# Tuning a minibinder against a GNAT family acetyltransferase

The target is a bacterial acetyltransferase of the GNAT family.

Target sequence: MNCEVNQTDTIWYSDNPNDMQLAVIHGYLTRSYWALGISDSLVEQSLKHSLCFGAFIGQQQIAFARVISDFSTFAYLADVFVLEGYRGLGISKQLIANILRHKNLQGLRRFMLCTSDAHGLYQQFGFTQAEQPQNLMALHRTTIYS

Starting binder sequence: QSLERRRRIIAATEDLIFEFIKRNLDRAKREGDAELEAKARELLMALDGGAEYERLKRLILEIGDPDARRVIEAIERLRAQ

The two are predicted to dock like this:
């Protein structure tokens, strides 16, 4: 018995690159505080070199995250967002859970991220402030997309 | 549907706030106004982080742009629908 009608109203999750919707992802990132002005071609290139995770209702992507990793020693979590109309539903928490149980992201020495306002979310999964934050250095070009 | 209308109101509200932010970031760069740039970036971070409307309203007013009141009135008219 086919129950295809009910699938369009539930939230589903995917890490399949073919499910990622560049227009949704670029449309959000280019207006975000951390990637303001990023081009669609740069977003597309970043997706090709990352493990991407999404949340969806029907055929609409409503959330995203991407992981940069060598799949053996290190990962960096980037570009986590939920579209404004879909926040407060536990979607970010489910995305992080999916990321941390992913078979190719096990056994890493270090899994890093930067956040300005979501520390509580990541603390639920065991993320903490780096033990020696003064040892972290960055070359940051804050105006590269302007 | 009521849920779909609410989502459209949320999106339109965010568009109005984002356009206000963009204008002030562009002006801050043209005028070399570091204080304005910092305030506009704080508002952008709050918007992107899903801050409550009352905090967003306070941050808009703190920018000191003569358009701030008009933007707030447009948002509140939209949200009263």
């Amino acid at each position: 018995m086919n129950c295809e009608v009910n699938q369009t109203d539930t939230i589903w999750y995917s890490d399949n690159p073919n499910d990622m919707q560049l227009a949704v992802i670029h449309g959000y990132l280019t207006r975000s505080y951390w990637a303001l002005g990023i081009s669609d071609s740069l977003v597309e290139q970043s997706l090709k070199h990352s493990l991407c995770f999404g949340a969806f209702i029907g055929q609409q992507q409503i959330a995203f995250a991407r992981v940069i990793s060598d799949f053996s020693t290190f990962a960096y979590l980037a570009d986590v967002f939920v579209l404004e109309g879909y926040r407060g539903l536990g979607i970010s928490k489910q995305l992080i859970a999916n990321i941390l149980r992913h078979k190719n992201l096990q056994g890493l020495r270090r899994f890093m991220l930067c956040t300005s306002d979501a520390h509580g979310l990541y603390q639920q999964f065991g993320f903490t402030q780096a033990e020696q934050p003064q040892n972290l250095m960055a070359l940051h070009r804050t105006t590269i997309y302007s | 549907q009521s849920l779909e209308r609410r989502r459209r109101i949320i999106a339109a509200t965010e568009d109005l706030i984002f356009e206000f932010i963009k204008r002030n970031l562009d002006r801050a760069k043209r005028e070399g106004d570091a204080e304005l740039e910092a305030k506009a970036r704080e508002l952008l971070m709050a918007l992107d982080g899903g801050a409550e409307y009352e905090r967003l309203k306070r941050l808009i007013l703190e920018i000191g742009d003569p358009d701030a009141r008009r933007v707030i009135e447009a948002i509140e008219r939209l949200r009263a629908q």

All structures and outcomes here are computed rather than measured, so real binding may differ.

## The binder's first two helices

Binder K29, on helix 1, only grazes target S146. Suppose we claim that K29L binds better than the starting design: do you agree? Disagree; it is predicted to bind worse. No reliable pose emerges, which so faint a contact does not explain.

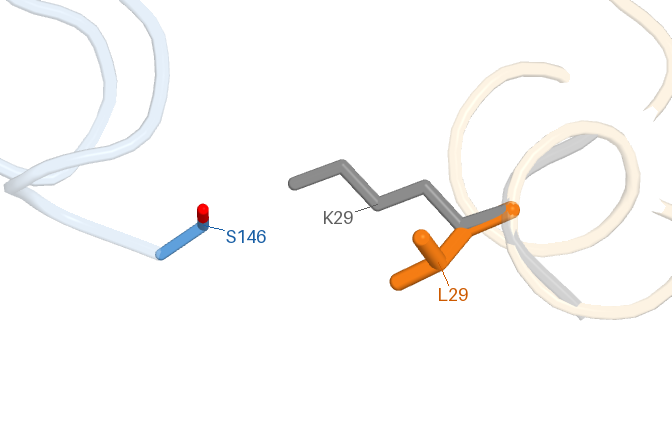
K29L near target S146, overlaid on the earlier pose, with the old side chain gray, the new one orange and target residues blue. In every panel, a dashed line is a polar contact in that particular model; the text counts only contacts that most of the models share.

Binder G49, on helix 2, brushes target R87 and D117. If we introduce G49E, does binding go down? No, predicted binding holds steady, and glycine stays. The glutamate hydrogen-bonds to target S116 but lies against the similarly charged D117, so attraction and repulsion may cancel.

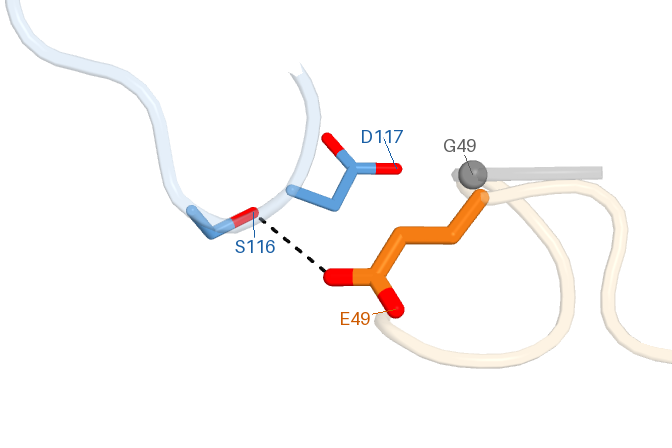
G49E with target S116 and D117.

Binder A11, on helix 1, has no lasting target contact. Would A11P bind less well than the running best? Yes, it is expected to bind less well. Its placement becomes uncertain, probably because proline lacks the backbone NH that a helix needs.

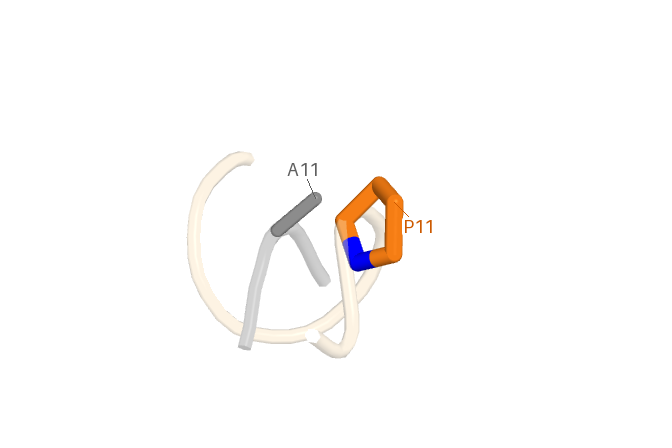
A11P, with no target residue close enough to show.

Binder D48, on helix 2, rests against target S32, Y33 and W34. It hydrogen-bonds to target Y28, to the Y33 backbone and, through its own backbone, to R87. True or false: D48N costs some binding. False; predicted binding improves, and this variant becomes the running best.

Asparagine keeps the Y33 and R87 bonds, loses the W34 contact, reaches Y28 through its backbone and adds a bond to the target R31 backbone. The backbone of binder E14 also gains a bond to R31. Unlike aspartate, an amide side chain can donate hydrogen bonds, which may suit the target's backbone carbonyls.

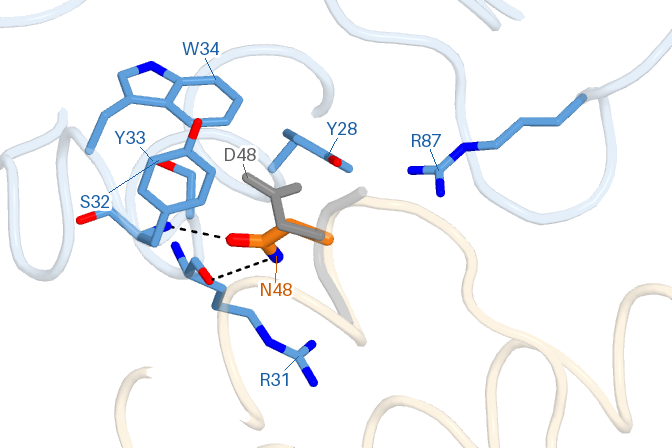
D48N with target Y28, R31, S32, Y33, W34 and R87.

With N48 in place, we return to binder G49 and its faint contacts with target R87 and D117. Does G49E weaken the interaction? No, the modelled interaction tightens, and E49 is carried forward. It again bonds to target S116 and lies against D117, so its contacts do not explain the different result. Perhaps a negative charge is easier to accommodate once the neighboring aspartate is gone.

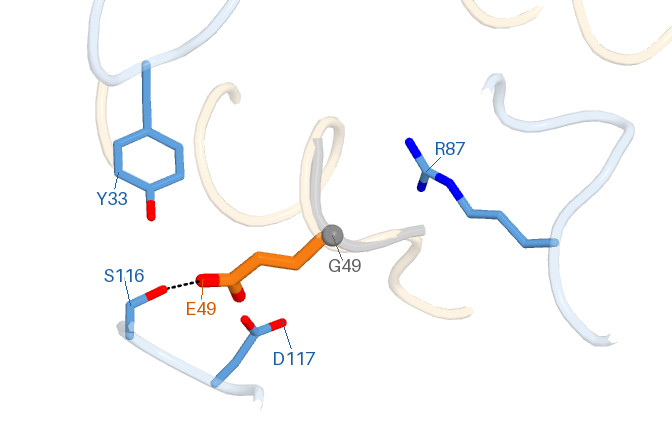
G49E with target Y33, R87, S116 and D117.

## Around the target loop from E84 to R87

Binder L47, on helix 2, lightly touches target E84 and R87. Would you agree that L47V binds better than the running best? You should disagree; predicted binding is far worse. Valine only grazes R87, and binder E49 loses its bond to target S116. A shorter, beta-branched side chain may unsettle this part of the helix.

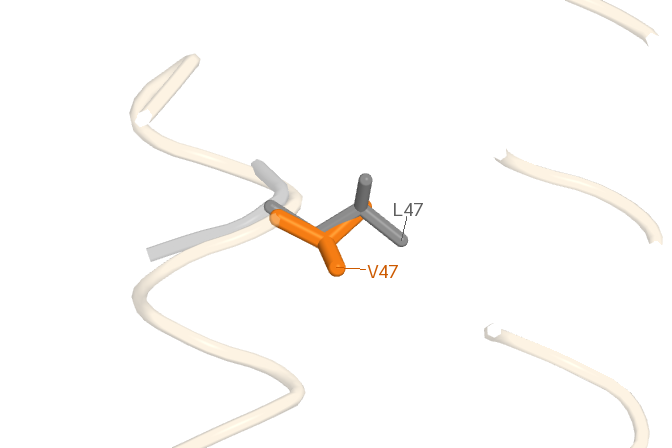
L47V, with no target residue close enough to show.

Binder R7, on helix 1, lies against target G85 and Y86 and hydrogen-bonds to the G85 backbone. If we introduce R7I, does binding go down? Yes, predicted binding drops sharply. The model finds no dependable pose, plausibly because isoleucine has neither arginine's reach nor its hydrogen-bond donors.

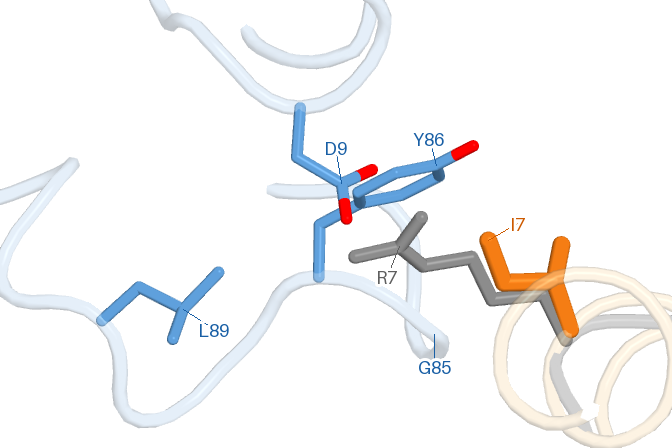
R7I overlaid on the earlier pose, with target D9, G85, Y86 and L89.

Further along helix 1 from R7 and its hold on target G85 and Y86, binder F18 leans on target R31 and L36. Would R7G with F18W bind less well than the running best? Yes, far less well in the prediction. The pose is again uncertain. Losing arginine may be enough, but a destabilizing glycine or a bulky tryptophan could contribute.

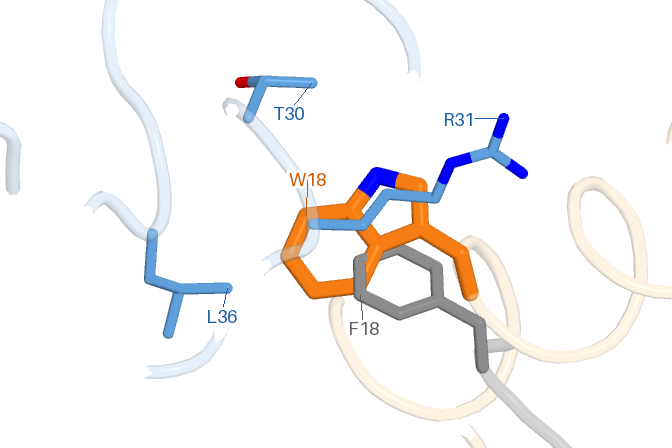
F18W with target T30, R31 and L36.

## Contacts near target E84, R31 and L36

Binder E14, on helix 1, sits against the like-charged target E84 and bonds through its backbone to R31, while binder E49 meets target S116 and D117. True or false: E14L with E49F costs binding. True, the predicted loss is large. Leucine still touches E84, and phenylalanine contacts target Y33, S116 and D117, but the hydrogen bonds to R31 and S116 vanish. Nonpolar contact apparently fails to compensate, though neither substitution is tested alone.

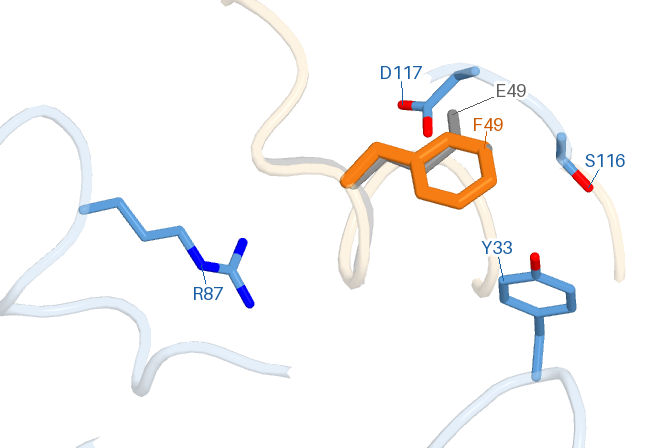
E49F with target Y33, R87, S116 and D117.

Binder L25, on helix 1, just reaches target L36. Does L25E weaken the interaction? Yes, the computed interaction weakens greatly. No convincing pose remains; a charge may be poorly tolerated beside the nonpolar L36 or within the binder's own fold.

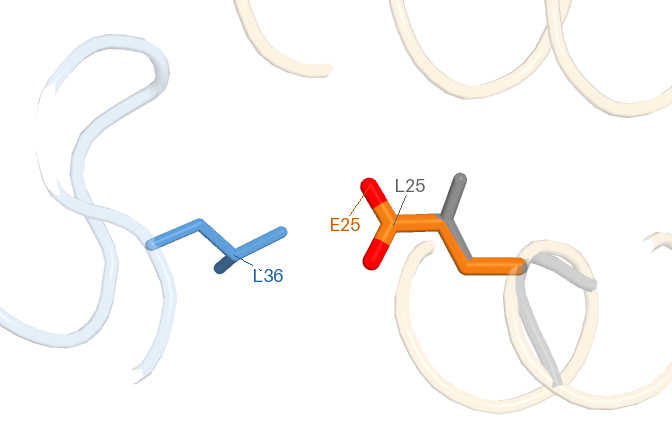
L25E overlaid on the earlier pose, with target L36.

Next to binder E14, which contacts target E84 and R31, binder D15 forms a salt bridge with R31. The claim is that E14L with D15E beats the running best: agree or disagree? Disagree; predicted binding is about equal, and neither substitution is kept. Leucine rests on E84, and the longer acid preserves the salt bridge. Since E14L is tolerated here, E49F is the likelier cause of the earlier pair's loss, unless D15E is compensating.

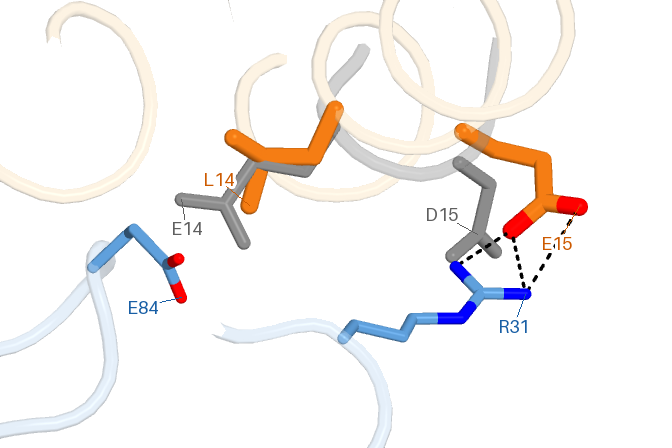
E14L and D15E with target R31 and E84.

Binder E14 therefore still faces the negative target E84. If we introduce E14K, does binding go down? Yes, it is predicted to fall steeply. The binder has no trustworthy placement, so contacts offer no explanation. An opposite charge is evidently not enough, and lysine might be repelled by the nearby target R31.

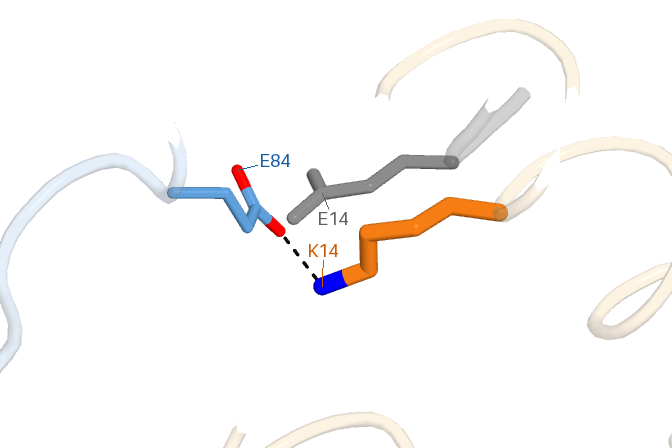
E14K with target E84.

## Around target Y33 and across the binder's surface

In the running best, binder N48 rests on target S32 and Y33, bonds to the Y33 backbone and uses its own backbone to reach R87. Would N48T bind less well? Yes, the model expects weaker binding. Threonine retains those contacts and adds target Y28 and W34, while binder I10 loses touch with target G85. The local contacts do not explain the loss, though the branched side chain may shift how the binder sits.

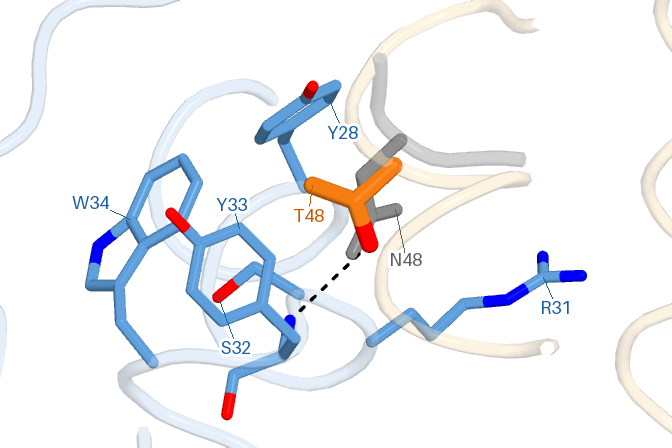
N48T with target Y28, R31, S32, Y33 and W34.

Binder E14 contacts target E84 and R31, whereas E52, in a binder loop, has no stable target contact. True or false: E14S with E52D costs binding. False; predicted binding rises, and both substitutions join the running best. Serine gives up the backbone bond to R31 but hydrogen-bonds to E84, and D52 still has no steady partner. Trading repulsion for a hydrogen bond is a plausible reason, but the credit belongs to the pair.

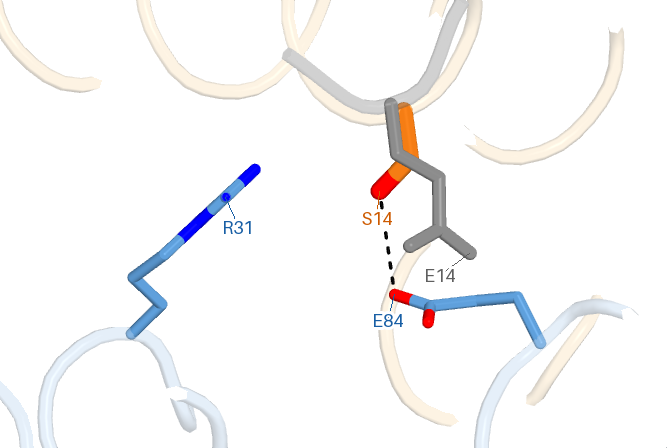
E14S with target R31 and E84.

Binder L16, on helix 1, makes no persistent contact with the target. Does L16E weaken the interaction? No, the predicted interaction is essentially unaffected, and leucine stays. Glutamate also finds no partner, probably because this position lies outside the interface.

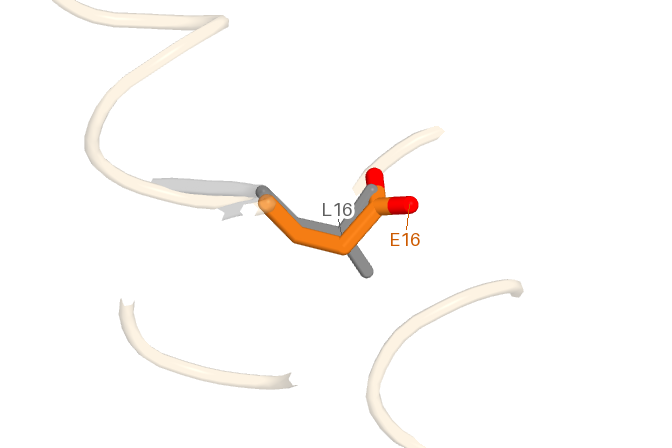
L16E, with no target residue close enough to show.

Binder E73, on helix 4, also lacks a regular target contact. Do you agree that E73A binds better than the running best? Disagree; computed binding is about equal, so E73 remains. Alanine does not engage the target either, which likely explains the tie.

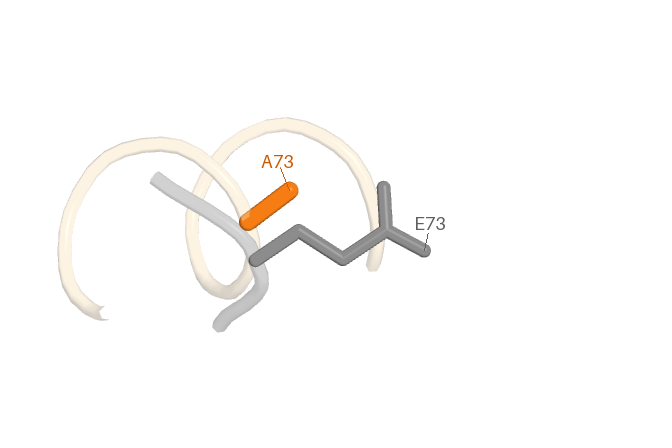
E73A, with no target residue close enough to show.

Binder L25 skims target L36, while binder N48 engages target S32, Y33 and R87. If we introduce L25F with N48P, does binding go down? Yes, predicted binding drops a long way. Phenylalanine settles against L36, and proline still touches Y33 and bonds to R87, but loses S32 and the bond to the Y33 backbone. Binder L44 also loses target S32, and binder E49 its bond to S116. Proline may distort helix 2, although L25F could share the blame.

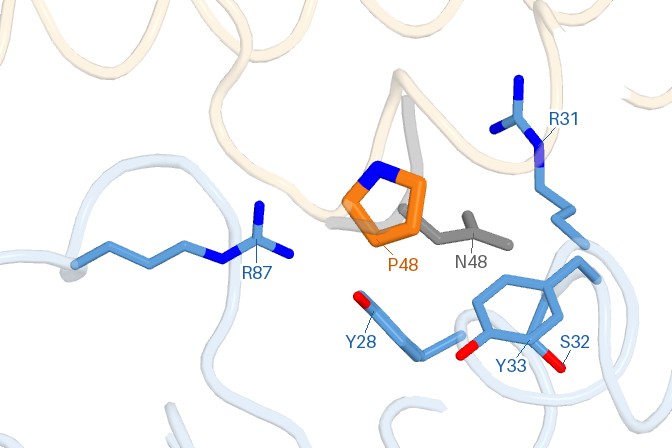
N48P with target Y28, R31, S32, Y33 and R87.

## The whole interface

The best design overall carries E14S, D48N, G49E and E52D. It has a confidently modelled interface and is predicted to bind far better than the start.

Final binder sequence: QSLERRRRIIAATSDLIFEFIKRNLDRAKREGDAELEAKARELLMALNEGADYERLKRLILEIGDPDARRVIEAIERLRAQ

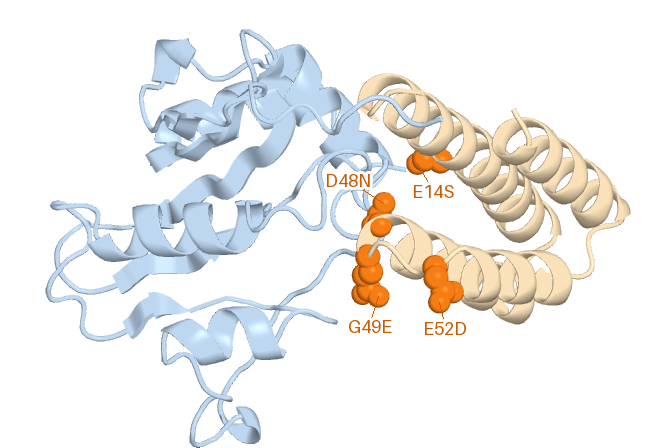
The final complex, with the target pale blue, the binder pale orange and the side chains that differ from the start as orange spheres.

On binder helix 1, the predictions favor arginine at 7 to reach the target G85 backbone and an acid at 15 to pair with target R31. At 14 they favor a small hydrogen-bonding serine facing target E84, though only its combination with E52D is tested. Binder I10 supplies packing against target E84 and G85, and F18 against R31 and L36.

On helix 2, binder L44 and M45 offer nonpolar surface to target Y33. The predictions prefer asparagine at 48 for the Y33 backbone and, once it is present, glutamate at 49 for target S116.

They also favor keeping binder L25, K29 and L47, despite their faint contacts. They argue against proline in these helices, isoleucine at 7, lysine at 14, beta-branched residues at 47 or 48 and, less certainly, phenylalanine at 49.